Scientist: The binder covers a patch of strands, helix and loops on the target, listed as histidine-containing protein, transferase.6A.

Target sequence: MIEFKVCIKSTDDANKFVQKNSRFKDYDGDYIFGRYVIDFCSILGVLSVGIGKPCRVIYHCDNIELCNKYKEAIKEWIVEE

Starting antibody Fv: VH: EVQLVESGGGLVQPGGSLRLSCAASGFTEPPPLSSWVRQAPGKGLEWVATILRVGGITYYLDSVKGRFTISRDSSKNTLYLQMNSLRAEDTAVYYCAPDGPSGFFYWGQGTLVTVSS VL: DIQMTQSPSSLSASVGDRVTITCKASQNIRRFLAWYQQKPGKAPKTLIYLSSTLHTGVPSRFSGSGSGTDFTLTISSLQPEDFATYFCLQARDVPFTFGQGTKVEIK

Co-folded model of the target and the binder:
């Protein structure tokens, strides 16, 4: 599995983020803020908890190639810590 | 302690309007969303509408779209449901649930709406 | 829309019995399922969320399991106060949908 901190700054970015995540749904993905665990494919979930603040995204995949493709797909939202 | 008080229910004729209110207190953090859930007499639970805290984005059950409007007054910590063009099938107890996307954790005691001629 | 089907619609059991209620989703909802208890004339009360996580203050005789489409609520030793109707909820996506309910009657 692979994990990132991400920050989704707008409704348009949230839609794009969820749309990209939908291409990776062969494995489960979680979008996490505090106690809230959301399906990374849920636009309502992402919009409700994740706009304008750092959140965690976890992609539960053991395939290194697919994990690297996922990282590349979402890299514009990854924040450095 | 979280406290939720619904009001505004009553008897109304088909085609009429009602506005429900839900006054909330006792949350340590603002809930990320707030919803209305209804229950027809002797029936199960049905989600009606949700409003997100951020951006005010709304979602509705298909059968109420265009007739119901969910809104929030953050200065009063109050959730509203404006119900227009009411139908007999809208008869239910309406609960407010200012909760998160993982489920409805807090529920008010409900307010009864009866739509009858 | 994701339909939730509960089984059974009702059951009768004695104090001390193990009670099992099932909920089936029409689509994969992963673990995004919650269980509620409702007594007559009262608001629903949260028992379980994320399929198996007990909500604060819920007795440990309640447990939940399942992922994907098939979910189970278990009451390990039924108590007199457990007489109620139980509902499942899929919380993966809008529209949020409930099962039709299971009424538990105590003999």
């Amino acid at each position: 599995m692979i994990e990132f901190k991400v920050c989704i700054k707008s409704t348009d970015d949230a839609n794009k983020f969820v749309q990209k995540n939908s291409r990776f749904k062969d494995y489960d993905g979680d979008y996490i803020f505090g106690r809230y665990v959301i399906d990374f494919c849920s636009i309502l979930g992402v919009l409700s908890v994740g706009i304008g603040k750092p959140c965690r995204v976890i992609y539960h995949c053991d395939n290194i190639e697919l994990c690297n493709k996922y990282k590349e797909a979402i890299k514009e939202w990854i924040v450095e810590e | 302690e979280v406290q939720l008080v619904e009001s505004g229910g009553g008897l109304v004729q088909p085609g009429g309007s009602l506005r429900l209110s839900c006054a909330a207190s006792g949350f340590t953090e603002p809930p990320p969303l707030s919803s209305w859930v209804r229950q027809a007499p002797g029936k199960g639970l049905e989600w009606v509408a949700t409003i997100l805290r951020v951006g005010g984005i709304t979602y509705y059950l298909d059968s109420v779209k265009g007739r119901f409007t969910i809104s929030r007054d953050s200065s009063k910590n109050t959730l509203y449901l404006q119900m227009n063009s009411l139908r007999a099938e809208d008869t239910a107890v309406y609960y407010c649930a200012p909760d998160g996307p993982s489920g409805f954790f807090y529920w008010g005691q409900g307010t009864l709406v009866t739509v009858s001629s | 829309d994701i339909q939730m089907t509960q089984s059974p619609s009702s059951l009768s059991a004695s104090v001390g019995d193990r009670v099992t209620i099932t909920c089936k989703a029409s689509q994969n909802i992963r673990r995004f399922l919650a269980w509620y208890q409702q007594k007559p004339g009262k608001a629903p009360k949260t028992l379980i969320y994320l399929s198996s996580t007990l909500h604060t203050g819920v007795p440990s005789r309640f447990s939940g399991s399942g992922s994907g489409t098939d979910f189970t609520l278990t009451i390990s030793s039924l108590q007199p106060e457990d007489f109620a109707t139980y509902f499942c909820l899929q919380a993966r996506d809008v529209p949020f949908t409930f099962g039709q309910g299971t009424k538990v009657e105590i003999k």

What does that surface offer?

Colleague: A charged area around D28, D30 and D39, a strand from Y36 to I38, and a largely nonpolar helix including L44, L47 and V49. Binder residues are marked HC (heavy chain) or LC (light chain), and unmarked ones are the target's. Numbering runs sequentially along each chain. All structures and outcomes here are model predictions, plausible but not verified by measurement.

Scientist: Each step is compared with the template, the best design so far. LC F32L would impair recognition. True?

Colleague: True, predicted recognition is badly impaired. In CDR-L1, the phenylalanine lies against V37, I38 and D39, while leucine keeps only D39. The broad ring seems needed to span that strand.

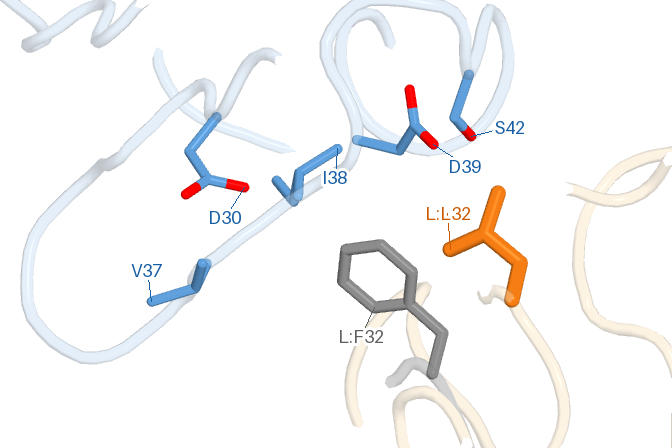
LC F32L near V37, I38 and D39, with the old side chain gray, the new one orange and target residues blue. In every panel, a dashed line is a polar contact in that particular model; the description keeps to bonds found in a majority of the models.

Scientist: Does binding survive LC L50K intact?

Colleague: No, it is predicted to weaken. This CDR-L2 leucine rests on V37, whereas lysine finds no stable partner. A charged side chain probably suits that nonpolar spot poorly.

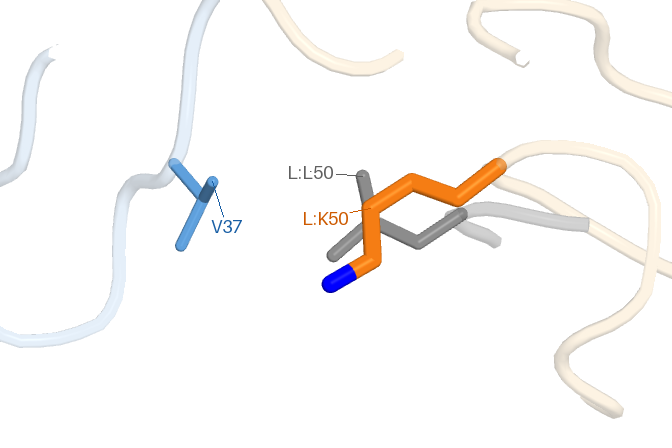
LC L50K beside V37.

Scientist: Is LC H55W an upgrade?

Colleague: Yes, a predicted upgrade, and it becomes the template. The CDR-L2 histidine has no lasting contact, but tryptophan reaches R35, and aromatic rings pair well with arginine. HC D99 also gains a salt bridge to R35 and a hydrogen bond to Y36, and HC L52 meets L44, so some benefit may be indirect.

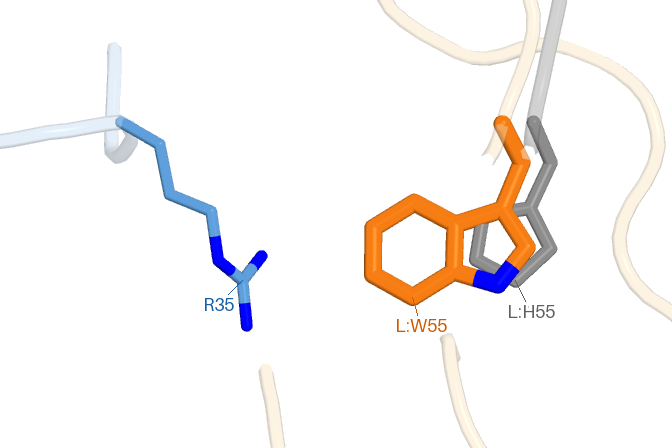
LC H55W beside R35.

Scientist: Say what HC G55D does to the interaction.

Colleague: Nothing notable in the prediction, so the template stays. Glycine at this CDR-H2 position has no regular partner, and aspartate hydrogen-bonds to T11. The bond may only repay the cost of taking those groups out of water.

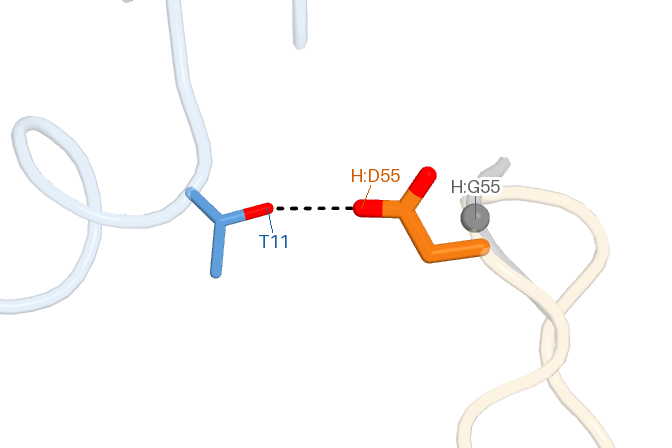
HC G55D beside T11.

Scientist: Should HC P101F with LC R30I, R92K and F96W be considered a downgrade?

Colleague: Yes, a large predicted downgrade, with no reliable pose. In the template, HC P101 in CDR-H3 nestles against Y36, I38, G45 and V49. LC R30 in CDR-L1 pairs with D28, D30 and D39, while in CDR-L3, LC R92 pairs with D39 and LC F96 touches L44. Crowding or lost charge pairing could be responsible, but no mutation can be singled out.

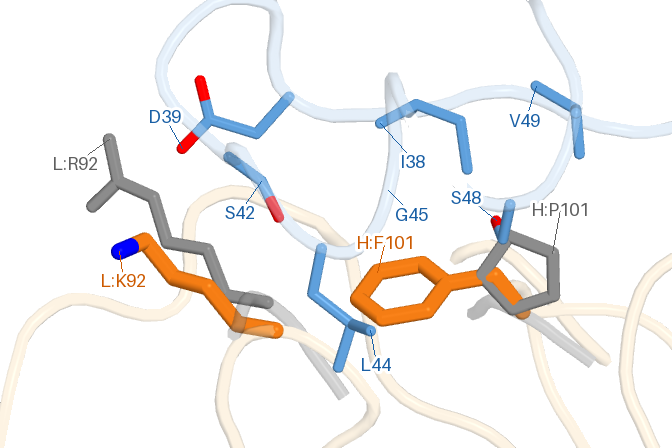
HC P101F and LC R92K near I38, D39, G45 and V49.

Scientist: HC G100Y would impair recognition. True?

Colleague: True, and severely, the model predicts. This CDR-H3 glycine only grazes Y36, and tyrosine packs against it, so the contacts don't explain the loss. The loop may need glycine's small size or backbone freedom.

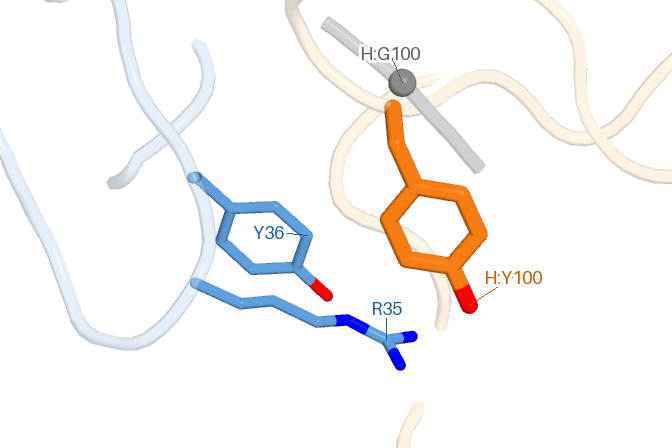
HC G100Y near R35 and Y36.

Scientist: Does binding survive LC R30F intact?

Colleague: No, predicted binding weakens sharply. Phenylalanine still leans on D28, but gives up arginine's salt bridges to D28, D30 and D39 and its hydrogen bond to the G29 backbone. HC I57 also leaves L47. Bulk apparently cannot replace positive charge in this acidic cluster.

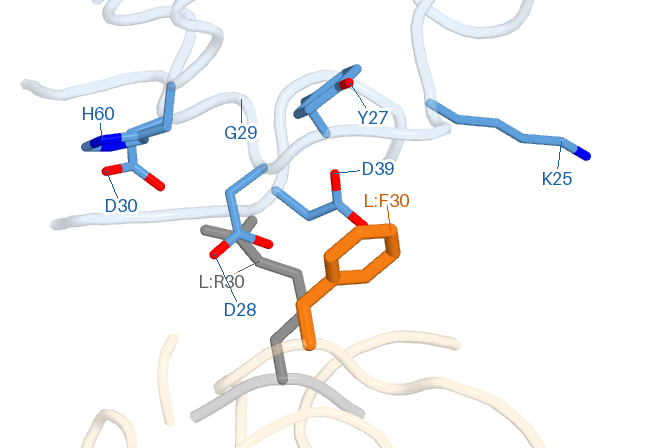
LC R30F near D28, G29, D30 and D39.

Scientist: Is HC S102I an upgrade?

Colleague: No, more of a predicted sidegrade, and it is not kept. This CDR-H3 position trades a hydrogen bond to the V37 backbone for packing on Y36. HC P101 gains L44 as HC L52 loses it, and LC R92 stops packing against D39. The gains and losses seem to cancel.

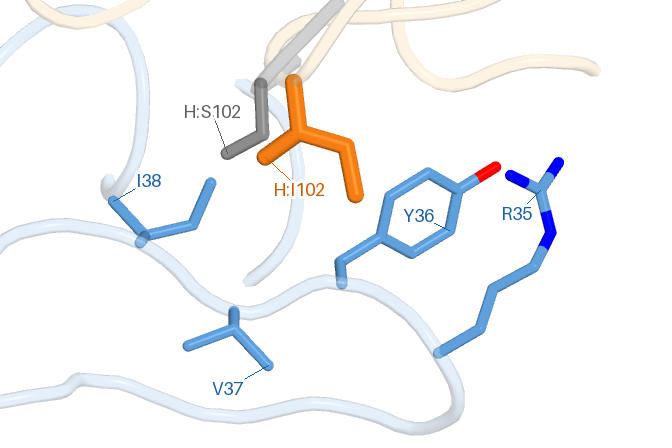
HC S102I near Y36 and V37.

Scientist: Say what HC L52D, I57L, G100T and P101D do together.

Colleague: They greatly loosen the modelled interaction. In CDR-H2, HC L52 covers L44, L47 and S48, but aspartate just brushes S48, while HC L57 keeps the L47 contact. HC T100 loses glycine's light touch on Y36. HC D101 keeps Y36 and bonds to the V37 backbone, but lets go of I38, G45 and V49. Placing charges against a nonpolar surface is a plausible cause, though no mutation is isolated.

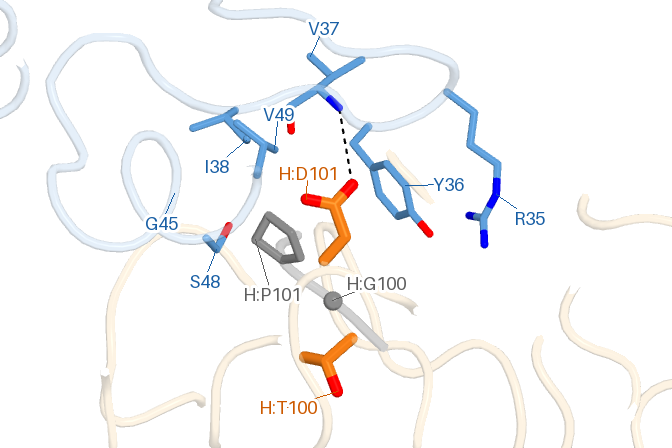
HC P101D and G100T near Y36, V37, I38 and V49.

Scientist: Would HC P32T, L33M, L52I and P101V count as a downgrade?

Colleague: Yes, a steep one in the prediction. In CDR-H1, HC T32 bonds to the S48 backbone but loses proline's contacts with Y36 and V49, and HC M33 only skims L44, where leucine packs. HC I52 loses S48, and HC V101 loses G45 and V49. HC F105 gains R35 and Y36, yet the overall fit to the helix looks poorer. Shape may matter as much as nonpolar character.

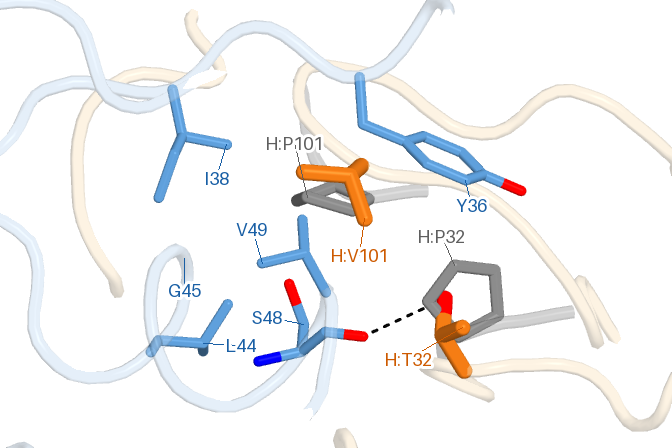
HC P101V and P32T near Y36, I38, S48 and V49.

Scientist: HC Y106W would impair recognition. True?

Colleague: True, predicted recognition falls. Tyrosine at the end of CDR-H3 lightly touches R35, while tryptophan makes no lasting contact, and HC L52 slips off L44. These small changes only partly explain the result; the larger ring may disturb the loop.

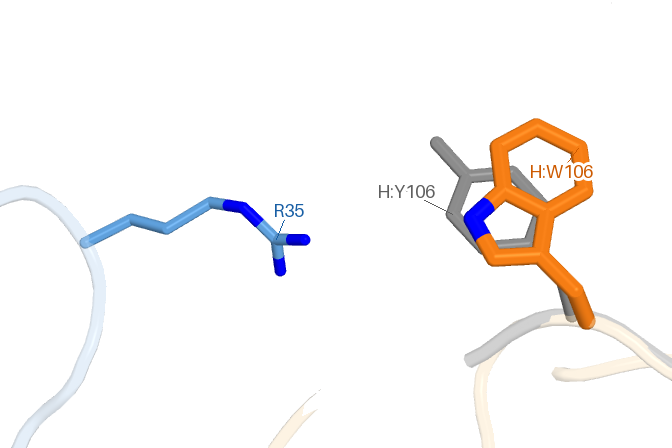
HC Y106W beside R35.

Scientist: Does binding survive HC L33V, D99Q and G100Y with LC F32I intact?

Colleague: No, predicted binding drops steeply, and no dependable pose emerges. In the template, HC L33 touches L44, HC D99 in CDR-H3 holds R35 and Y36, and LC F32 spans V37 to D39. Glutamine cannot form a salt bridge, and both HC G100Y and losing the LC F32 ring are costly alone, so several causes are possible.

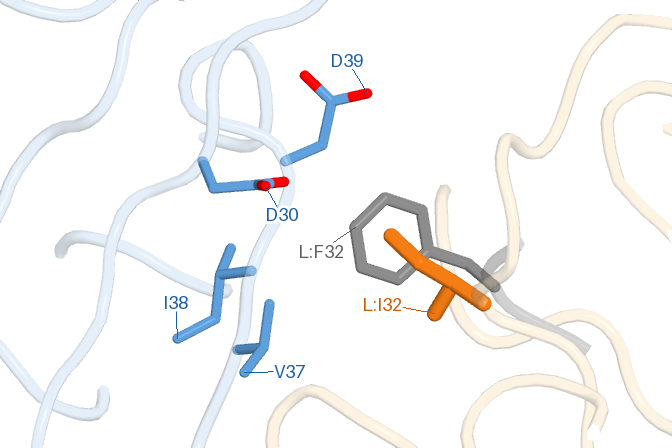
LC F32I laid onto the template's pose, near V37, I38 and D39.

Scientist: Is LC R30S an upgrade?

Colleague: No, a large predicted downgrade. Serine hydrogen-bonds to D28, but the salt bridges and the G29 bond disappear. A small polar residue falls short just as phenylalanine does, pointing to arginine's charge and reach.

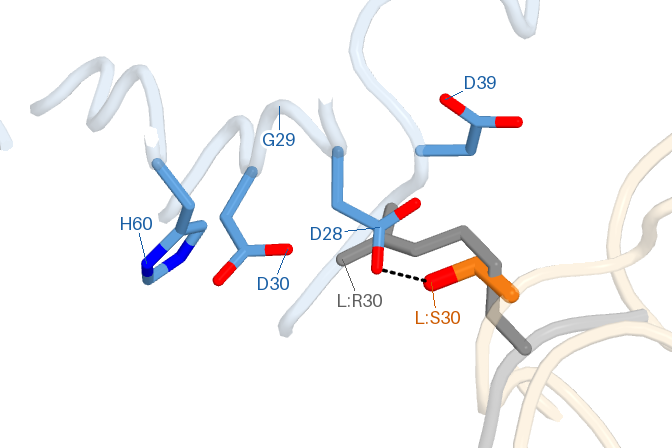
LC R30S near D28, G29, D30 and D39.

Scientist: Say what HC S34T, G55D and S102N with LC F96W do to the interaction.

Colleague: They tighten it in the model, and this becomes the template. HC position 34 in CDR-H1 has no stable contact before or after. HC D55 bonds to T11, HC N102 preserves the V37 backbone bond, and LC W96 stays on L44. HC F105 gains R35, while LC R31 loses its D30 salt bridge and LC R92 its packing on D39. HC G55D is neutral alone, and the contacts don't reveal which mutation helps.

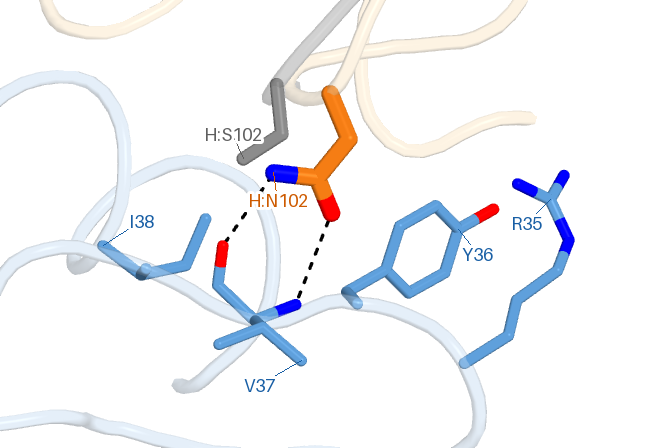
HC S102N near Y36, V37 and I38.

Scientist: Should we regard HC D99N and F105I with LC R30G and D93Y as a downgrade?

Colleague: Yes, a severe predicted downgrade, leaving no trustworthy pose. In the template, HC D99 and F105 in CDR-H3 engage R35, LC R30 holds the acidic cluster, and LC D93 in CDR-L3 grazes S42. Removing charges from both pairings is a likely cause, though the blame cannot be divided.

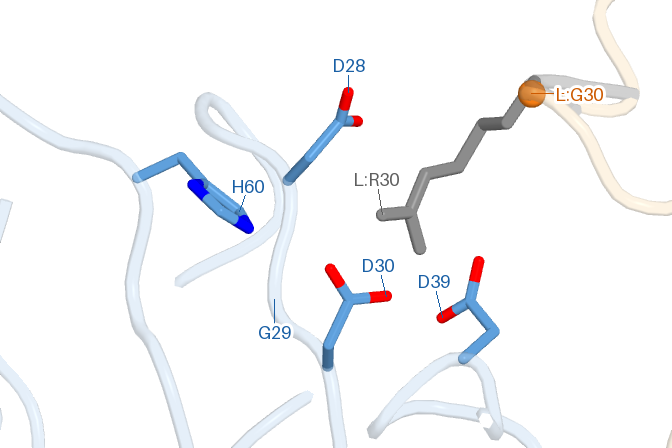
LC R30G laid onto the template's pose, near D28, D30 and D39.

Scientist: Which design is best overall?

Colleague: The one carrying LC H55W and F96W with HC S34T, G55D and S102N. Its modelled interface is confident, and it is predicted to bind far better than the start.

Final sequence: VH: EVQLVESGGGLVQPGGSLRLSCAASGFTEPPPLTSWVRQAPGKGLEWVATILRVDGITYYLDSVKGRFTISRDSSKNTLYLQMNSLRAEDTAVYYCAPDGPNGFFYWGQGTLVTVSS VL: DIQMTQSPSSLSASVGDRVTITCKASQNIRRFLAWYQQKPGKAPKTLIYLSSTLWTGVPSRFSGSGSGTDFTLTISSLQPEDFATYFCLQARDVPWTFGQGTKVEIK

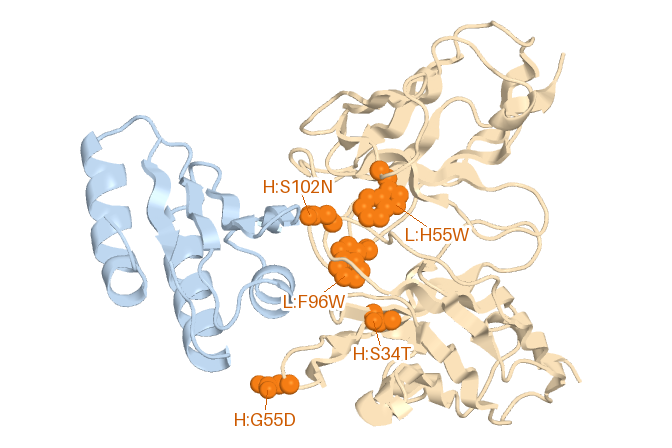
The final complex, with the target pale blue, the binder pale orange and side chains differing from the start as orange spheres.

Scientist: What does this target want from a binder?

Colleague: The predictions favor arginine at LC 30 for the acidic cluster, with LC R92 also pairing with D39. Along the strand, they favor an aromatic ring at LC 32 and a nonpolar residue at LC 50. Around R35, they favor tryptophan at LC 55, accompanied by HC D99 and F105.

Glycine appears best at HC 100. The best design also keeps HC P32, L52 and P101 fitted against the helix, though these are only varied in groups. HC 55 and 102 look more forgiving.

The predictions argue against removing the LC 30 charge, shrinking LC 32, putting charges on nonpolar surfaces, or enlarging HC 100 or 106. An added contact alone does not guarantee better predicted binding.